Nanobody design against a Caligus rogercresseyi decarboxylase

The site is a helical surface on 2-oxo-4-hydroxy-4-carboxy-5-ureidoimidazoline decarboxylase from Caligus rogercresseyi, where leucines and a tyrosine lie among glutamines, lysines and an aspartate. The chemical problem is to cover the nonpolar side chains while leaving their polar neighbours either water or a partner.

Target sequence: MNFNSFMFAFENVVERNSLIAATVFSRVNTNPLNEDEVIHAFTSALDSYNKELQISSLRLYPQLGAQLNTLGKDSAKEHIISGINSLDNDTHTQLLSLNDLYYKKFGFPCVICVKLSNIQGILTGIQSRIYNDKDKEIKKGFEEVKKIAEIRIRSIFQSELV

Starting design, a 114-residue nanobody: QVQLQESGGGLVQAGGSLRLSCAASGSLTNNDAVGWYRQAPGKQREFVAISYRPITVYAGSVKGRFTISRDNAKNTVYLQMNSLEPEDTAVYYCNVIKSGSTYWGQGTQVTVSA

Here is the predicted structure of the unmutated complex.
Amino acid sequence: MNFNSFMFAFENVVERNSLIAATVFSRVNTNPLNEDEVIHAFTSALDSYNKELQISSLRLYPQLGAQLNTLGKDSAKEHIISGINSLDNDTHTQLLSLNDLYYKKFGFPCVICVKLSNIQGILTGIQSRIYNDKDKEIKKGFEEVKKIAEIRIRSIFQSELV
Amino acid sequence: QVQLQESGGGLVQAGGSLRLSCAASGSLTNNDAVGWYRQAPGKQREFVAISYRPITVYAGSVKGRFTISRDNAKNTVYLQMNSLEPEDTAVYYCNVIKSGSTYWGQGTQVTVSA
Repeated sequence: MNFNSFMFAFENVVERNSLIAATVFSRVNTNPLNEDEVIHAFTSALDSYNKELQISSLRLYPQLGAQLNTLGKDSAKEHIISGINSLDNDTHTQLLSLNDLYYKKFGFPCVICVKLSNIQGILTGIQSRIYNDKDKEIKKGFEEVKKIAEIRIRSIFQSELV
Repeated sequence: QVQLQESGGGLVQAGGSLRLSCAASGSLTNNDAVGWYRQAPGKQREFVAISYRPITVYAGSVKGRFTISRDNAKNTVYLQMNSLEPEDTAVYYCNVIKSGSTYWGQGTQVTVSA
């Protein structure tokens, strides 16, 4: 796979971070590409980030439950699959208010690799994380960045690559 | 620099009601989040309710039975607890998130007997 094809597929594995995708391209060398090697290369590159880069990475992620027309294609797809964009108005308003409170406290969005099955669990999760200290939230949020990246890579291999 | 003091806890039979109060030493505005958490013996603190304009959110286990309210003029937060169950037995903590900092009270014991 050449650079242009790789970047087309993988440039948004980490939200709005094409540089890490270019770095991973320089490190993977199997033909055809190996899914586990690509996941390891992304997570290893992410693990090298210092705290300042971790915070900057978190700031590039959208708020949970943001309107679909404001999201990039990967985030919009994840919102649709999770069902977070189909909440009733009261629950959606609660989510947006908790997102605002989280951002006011920490200076970055609450990043969660969400699943559809339990909205009360998602709300409870944000509520509990609001009361953590900033260093703990940087770590938790960045672990969620890695989970989202892995899911995006697996989705690319399932639908776009062999 | 916000000090919080809870009151109104005590012993009550199942089905009863209690009203908790939380006095804050500083000014409260609708830009401040106010809330209640509880901690049963051997468990982590559990979310009960939060009020942050324009919303109020309750834990599912207390929704419909508990009501958080606030009187900003008196710098006081309330928790009206109705239809109490033995599972509601815990130390109840008031909290405020103000200017990016979280402040906690010392807690008040609520005991619900069968």

Numbering is sequential along each chain and follows no antibody scheme. All structures and changes in binding here are computed predictions, and none has been checked by measurement.

At the start, binder Tyr52 and Ile55 in CDR2 lie along the target stretch from Thr93 to Lys104. Binder Tyr37, Asn95, Ile97 and Trp104 gather around target Tyr131, while binder Ala33 meets target Leu101 and binder Phe47 meets target Gln127.

Trial 1 is I50L+I55F+G100V. In CDR2, Ile50 grazes target Leu101 and Tyr131, and Ile55 rests on target Thr93, Gln94 and Ser97. Gly100 in CDR3 just reaches target Lys105. Predicted affinity is lower than for the starting design. The variant cannot be placed reliably, so its contacts are unknown. A phenyl ring may be too bulky at position 55, but any of the mutations could be responsible.

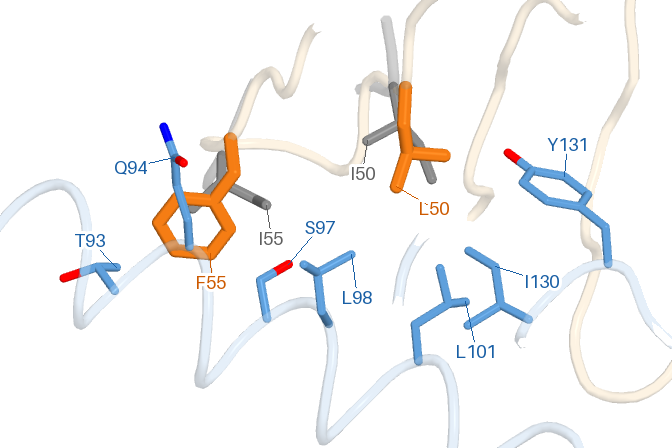
I55F and I50L near target Thr93, Gln94, Ser97, Leu101 and Tyr131, with old side chains gray, new ones orange and target residues blue. Each close-up shows one of several predicted models, with close polar atoms joined by dashes; the description keeps to bonds found in a majority of the models.

Trial 2 is T102S, at a CDR3 threonine that hydrogen-bonds to target Lys105. The mutation is predicted to weaken binding, and no dependable pose emerges. Serine keeps the hydroxyl, so the missing methyl group may matter, either for packing or for holding that hydroxyl in position.

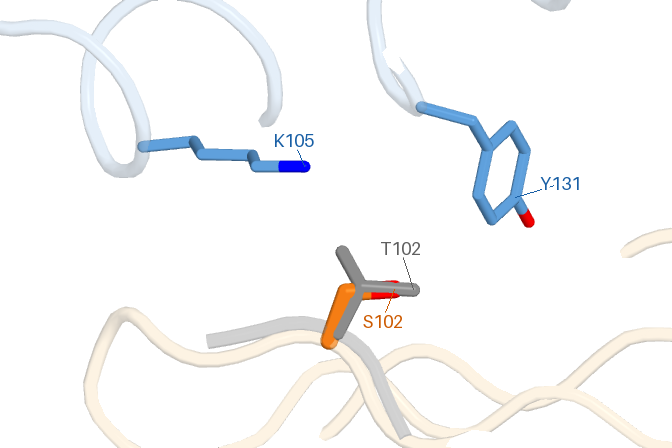
T102S laid onto the earlier pose, beside target Lys105 and Tyr131.

Trial 3 is V57K+Y58L+G100S. In CDR2, Val57 brushes target Gln94 and Gln127, and Tyr58 has no lasting contact. Binder Gly100 sits at the edge of target Lys105. Predicted affinity falls. The bound arrangement is uncertain, so contacts cannot explain the loss or assign it to one mutation.

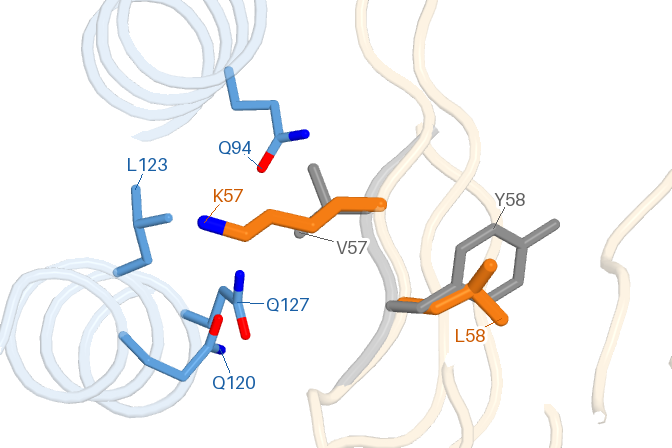
V57K and Y58L laid onto the earlier pose, with target Gln94, Gln120, Leu123 and Gln127.

Trial 4 is Y52G+P54K+I97F. Binder Tyr52 lies against target Ser97 and Leu101 and hydrogen-bonds to target Asp100 and Lys104. Nearby Pro54 skims target Ser97, and Ile97 in CDR3 bridges target Leu101 and Tyr131. This variant has lower predicted affinity and no trustworthy pose. Losing the tyrosine side chain is a plausible cause, though the added charge or the larger ring at 97 could contribute.

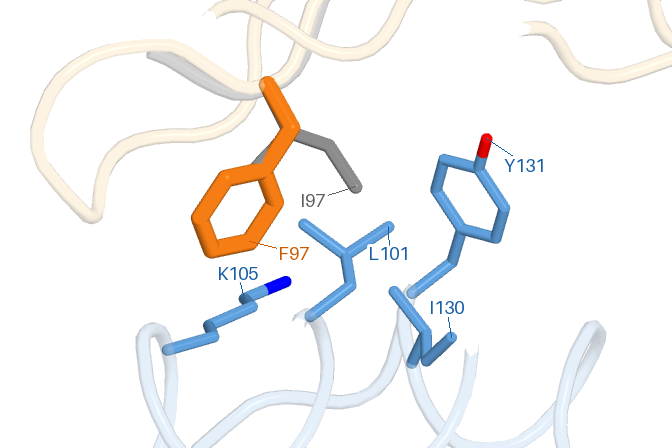
I97F laid onto the earlier pose, among target Leu101, Lys105, Ile130 and Tyr131.

Trial 5 is P54Q+G100D+T102V. Binder Pro54 and Gly100 lightly touch target Ser97 and Lys105, respectively, and binder Thr102 hydrogen-bonds to that lysine. The set is predicted to weaken binding, leaving the starting design as the best design so far. The new contacts are unresolved. Valine keeps threonine's shape without its hydroxyl, so alongside trial 2 this suggests that position 102 uses both features, although T102V is not tested alone.

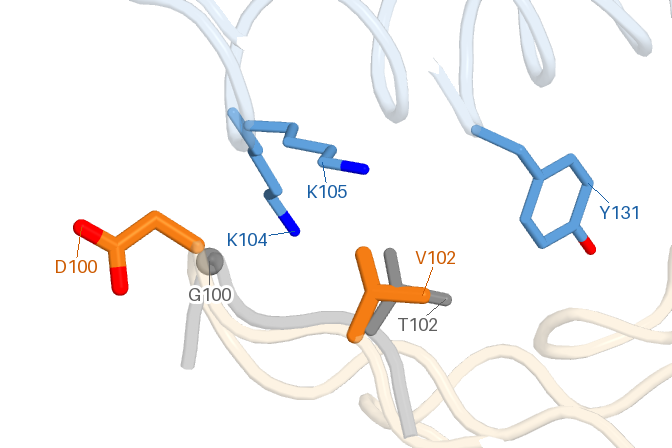
T102V and G100D laid onto the earlier pose, near target Lys104, Lys105 and Tyr131.

Trial 6 is T56N, at a CDR2 threonine with no persistent target contact. Predicted affinity rises sharply, and this becomes the best design so far. Asn56 makes no regular contact either, so the contacts do not explain the gain. Asparagine tolerates backbone angles that suit a branched threonine poorly, and it may help the loop present the neighbouring Ile55 and Val57.

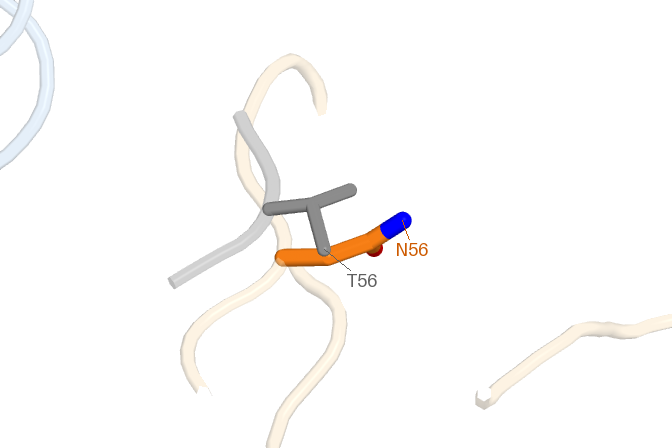
T56N, with no target residue close enough to be drawn.

Trial 7 adds V57S+S99G+G100S to the Asn56 design. Here binder Val57 rests on target Gln94. In CDR3, Ser99 has no stable contact and Gly100 grazes target Lys105. Predicted affinity is higher, and all three mutations are carried forward. Binder Ser57 hydrogen-bonds to target Gln127, while Gly99 and Ser100 each brush target Lys104 and Lys105. The gain could come from the new hydrogen bond or from a CDR3 turn that sits better with its glycine moved.

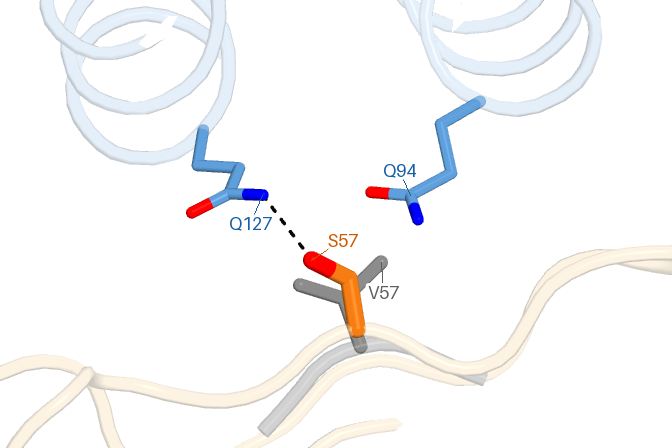
V57S with target Gln94 and Gln127.

Trial 8 is R53K, at a CDR2 arginine in marginal contact with target Ser97. Predicted affinity is about the same, and the mutation is not kept. Binder Lys53 sits near the like charge of target Lys104. The swap preserves a positive charge at the edge of the site, which may be why it matters little.

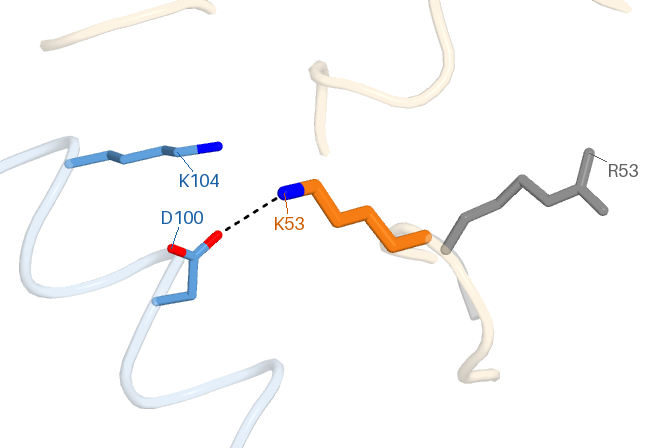
R53K near target Asp100 and Lys104.

Trial 9 is Y52E. The binder tyrosine covers target Ser97, Asp100 and Leu101, with hydrogen bonds to Asp100 and Lys104. Predicted affinity falls steeply, and the variant has no reliable pose. Glutamate could in principle pair with target Lys104, but it gives up the aromatic surface and probably brings negative charge near target Asp100, to which tyrosine can donate a hydrogen bond.

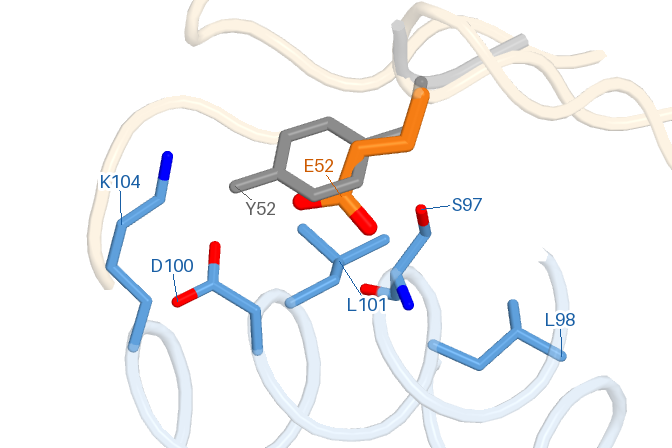
Y52E laid onto the earlier pose, with target Ser97, Asp100, Leu101 and Lys104.

Trial 10 is N31D+R53G+S57V. Asn31 in CDR1 just reaches target Lys104, binder Arg53 skims target Ser97, and binder Ser57 hydrogen-bonds to target Gln127. The combination is predicted to strengthen binding and becomes the best design so far. Asp31 forms a backbone hydrogen bond with target Lys104, Gly53 has no lasting contact, and Val57 again rests on target Gln94. Adding an acid and removing an arginine may make the binder a better neighbour for the target's lysines. The hydrogen bond from Ser57 appears dispensable in this setting.

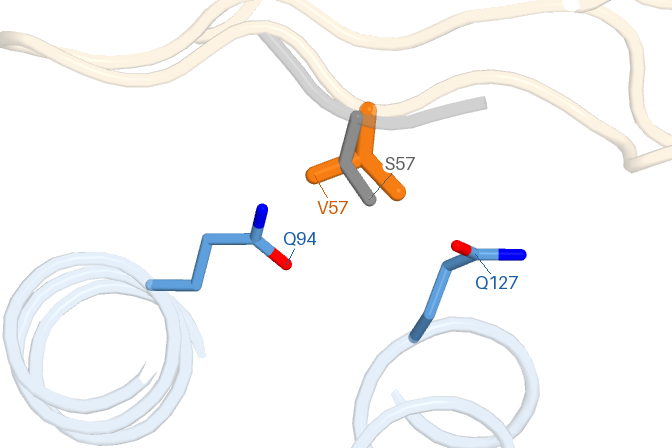
S57V with target Gln94 and Gln127.

Trial 11 is D31E+Y52R+I55Q. Binder Asp31 and Tyr52 both hydrogen-bond to target Lys104, and Tyr52 also engages target Ser97, Asp100 and Leu101. Binder Ile55 nestles against target Thr93, Gln94, Ser97 and Leu98. Predicted affinity is far lower, with no credible bound arrangement. The likely cost is replacing the main CDR2 packing residues with flexible polar ones, though the individual effects are not separated.

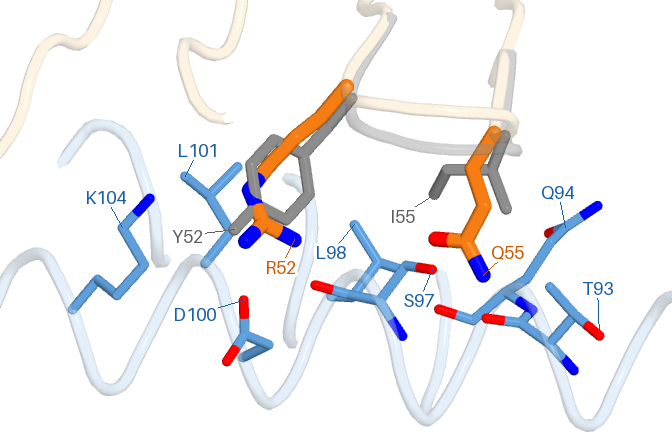
Y52R and I55Q laid onto the earlier pose, with target Thr93, Ser97, Leu98, Asp100, Leu101 and Lys104.

Trial 12 is G35R+N95P+G99S. Gly35 in CDR1 lightly touches target Tyr131, which Asn95 in CDR3 both leans on and hydrogen-bonds to. Binder Gly99 brushes target Lys104 and Lys105. These mutations are predicted to weaken binding greatly, and the pose is uncertain. Arginine may crowd the space around target Tyr131, while proline cannot supply asparagine's side-chain hydrogen bonding and may distort the base of CDR3.

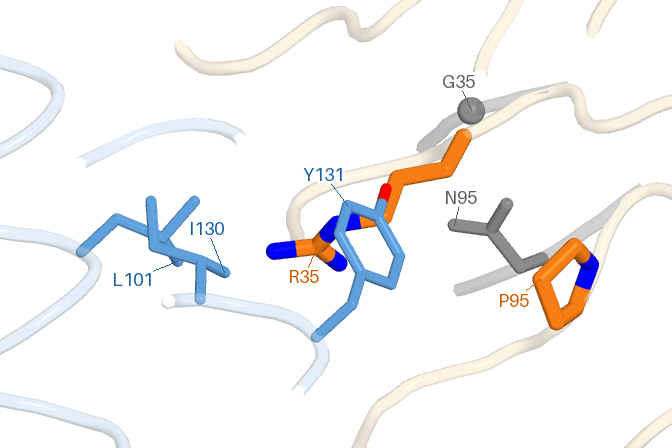
G35R and N95P laid onto the earlier pose, near target Leu101, Ile130 and Tyr131.

Trial 13 is D31N+G99S+S100G, which returns these positions to their starting residues. Binder Asp31 has its backbone hydrogen bond with target Lys104, and Gly99 and Ser100 graze target Lys104 and Lys105. Predicted affinity falls. Asn31 only skims target Lys104, Ser99 loses regular contact, and Gly100 still brushes both lysines. At least one of the replaced residues therefore seems useful. The bond at 31 is a reasonable candidate, but the CDR3 turn changes too.

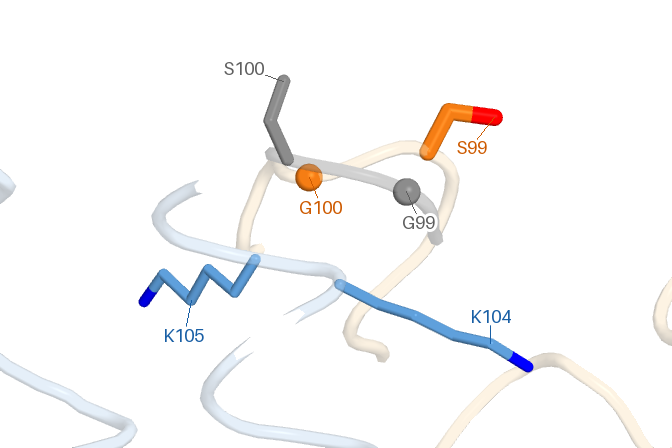
S100G and G99S beside target Lys104 and Lys105.

Trial 14 is A33G+K98R+S100R. Ala33 in CDR1 sits against target Leu101. In CDR3, Lys98 has no persistent contact and Ser100 lies at the fringe of target Lys104 and Lys105. Predicted affinity is much lower. Gly33 hardly reaches target Leu101, Arg98 finds no steady partner, and Arg100 approaches the like charge of target Lys134. Elsewhere, binder Val57 gains packing against target Gln127 while binder Pro54 loses it against target Thr93. Both the missing methyl group and charge repulsion could contribute.

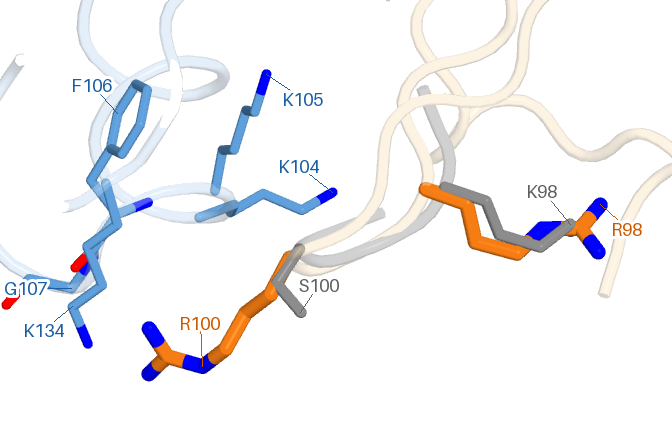
S100R and K98R with target Lys104, Lys105 and Lys134.

Trial 15 is I55T+K98R+S100R. It pairs the same CDR3 mutations with a change at binder Ile55, which contacts target Thr93, Gln94, Ser97 and Leu98. A large fall in predicted affinity follows. Thr55 stays against target Gln94 and Ser97 and hydrogen-bonds to the serine, but no longer covers Thr93 or Leu98. Binder Pro54 also loses its packing on target Thr93. Arg98 has no stable contact, and Arg100 only grazes target Lys104 and Lys105. The new hydrogen bond may not repay the lost nonpolar contact, although the arginines shared with trial 14 remain suspects.

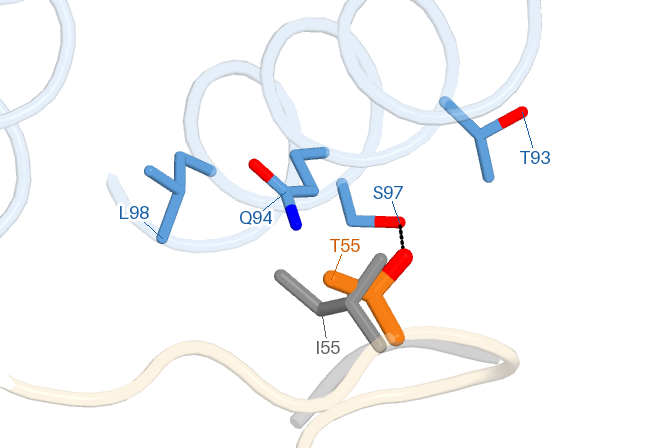
I55T among target Thr93, Gln94, Ser97 and Leu98.

Trial 16 is Y52E, now in the design carrying Asp31 and Gly53. Binder Tyr52 still lies over target Ser97, Asp100 and Leu101 and hydrogen-bonds to Asp100 and Lys104. The mutation is predicted to weaken binding severely, and again no dependable pose is found. The same result in two backgrounds supports the inference that a carboxylate cannot stand in for this ring and hydroxyl.

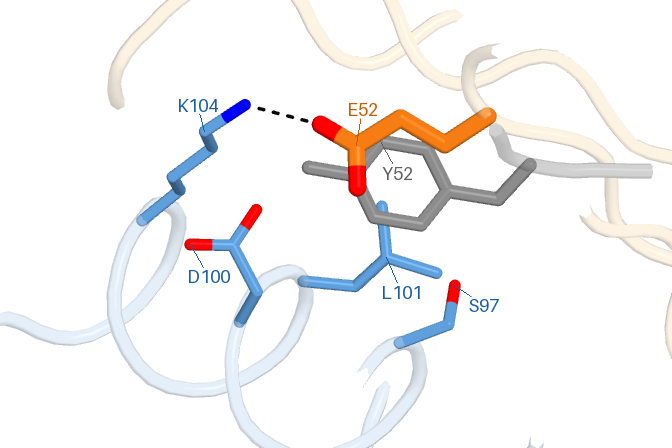
Y52E with target Ser97, Asp100, Leu101 and Lys104.

Trial 17 is P54T, at the CDR2 proline that rests on target Thr93. Predicted affinity is essentially unchanged, and proline stays. Thr54 makes only glancing contact with target Thr93, which suggests that this packing contributes little and is unlikely by itself to explain the losses in trials 14 and 15.

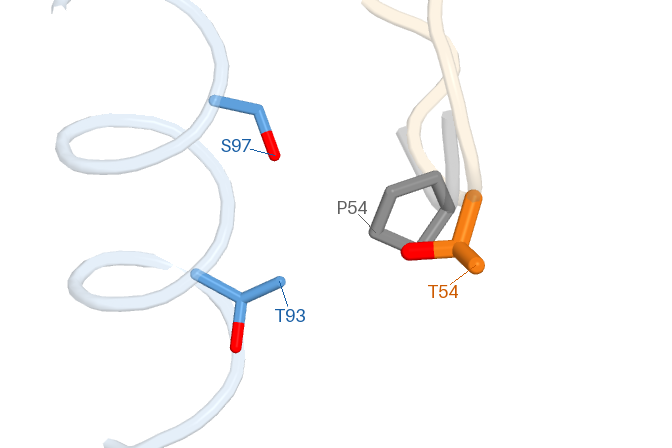
P54T near target Thr93 and Ser97.

Trial 18 is I55P, at the binder isoleucine that spans target Thr93, Gln94, Ser97 and Leu98. Predicted affinity falls a long way. Pro55 keeps target Thr93 and Gln94 but loses Ser97 and Leu98, and binder Pro54 no longer rests on target Thr93. This single mutation shows that the prediction is sensitive to position 55, probably because proline lacks isoleucine's reach and also constrains the loop backbone.

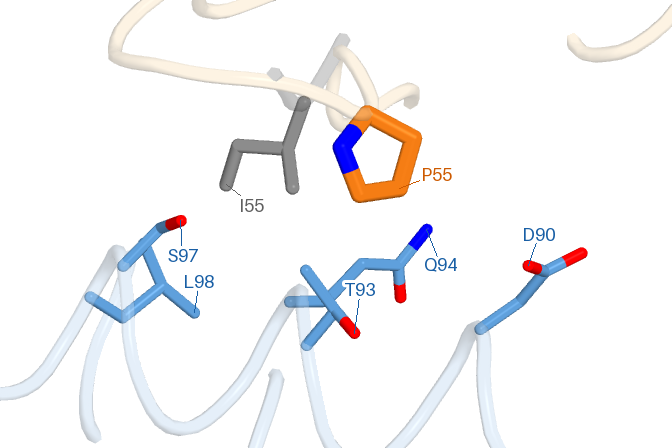
I55P with target Asp90, Thr93, Gln94, Ser97 and Leu98.

The best design overall comes from trial 10 and differs from the start by N31D+R53G+T56N+S99G+G100S. Its predicted affinity is far higher than that of the starting design, and its interface is modelled with confidence.

Final sequence: QVQLQESGGGLVQAGGSLRLSCAASGSLTNDDAVGWYRQAPGKQREFVAISYGPINVYAGSVKGRFTISRDNAKNTVYLQMNSLEPEDTAVYYCNVIKGSSTYWGQGTQVTVSA

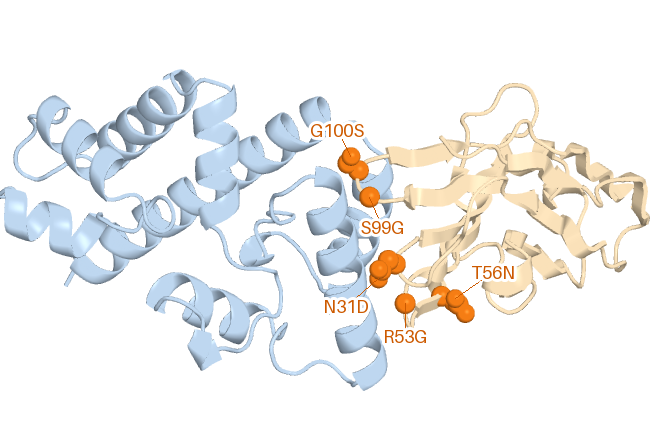
The whole final complex, with the target pale blue, the binder pale orange and side chains that differ from the start as orange spheres.

Against this target, the predictions favor keeping the central contacts and adjusting the loops around them. Binder position 52 is best served by tyrosine, whose ring covers target Leu101 and which hydrogen-bonds to target Asp100 and Lys104. Position 55 favors isoleucine, a branched nonpolar side chain that reaches target Leu98, and position 102 favors threonine, bonded to target Lys105. Binder Tyr37, Ile50, Asn95, Ile97, Thr102 and Trp104 enclose target Tyr131, with Asn95 supplying a hydrogen bond, while binder Ala33 and Phe47 cover target Leu101 and Gln127. Most of these residues are not tested singly.

At the margins, the predictions favor Asn56, the only gain traced to one mutation, and Asp31, Gly53, Gly99 and Ser100 in combination. Position 54 accepts proline or threonine. They disfavor glutamate at 52, proline at 55 and serine at 102. With less certainty, because the mutations come in groups, they also argue against polar side chains at 55, glycine at 33, added bulk or proline beside target Tyr131, and extra CDR3 arginines near the target's lysines.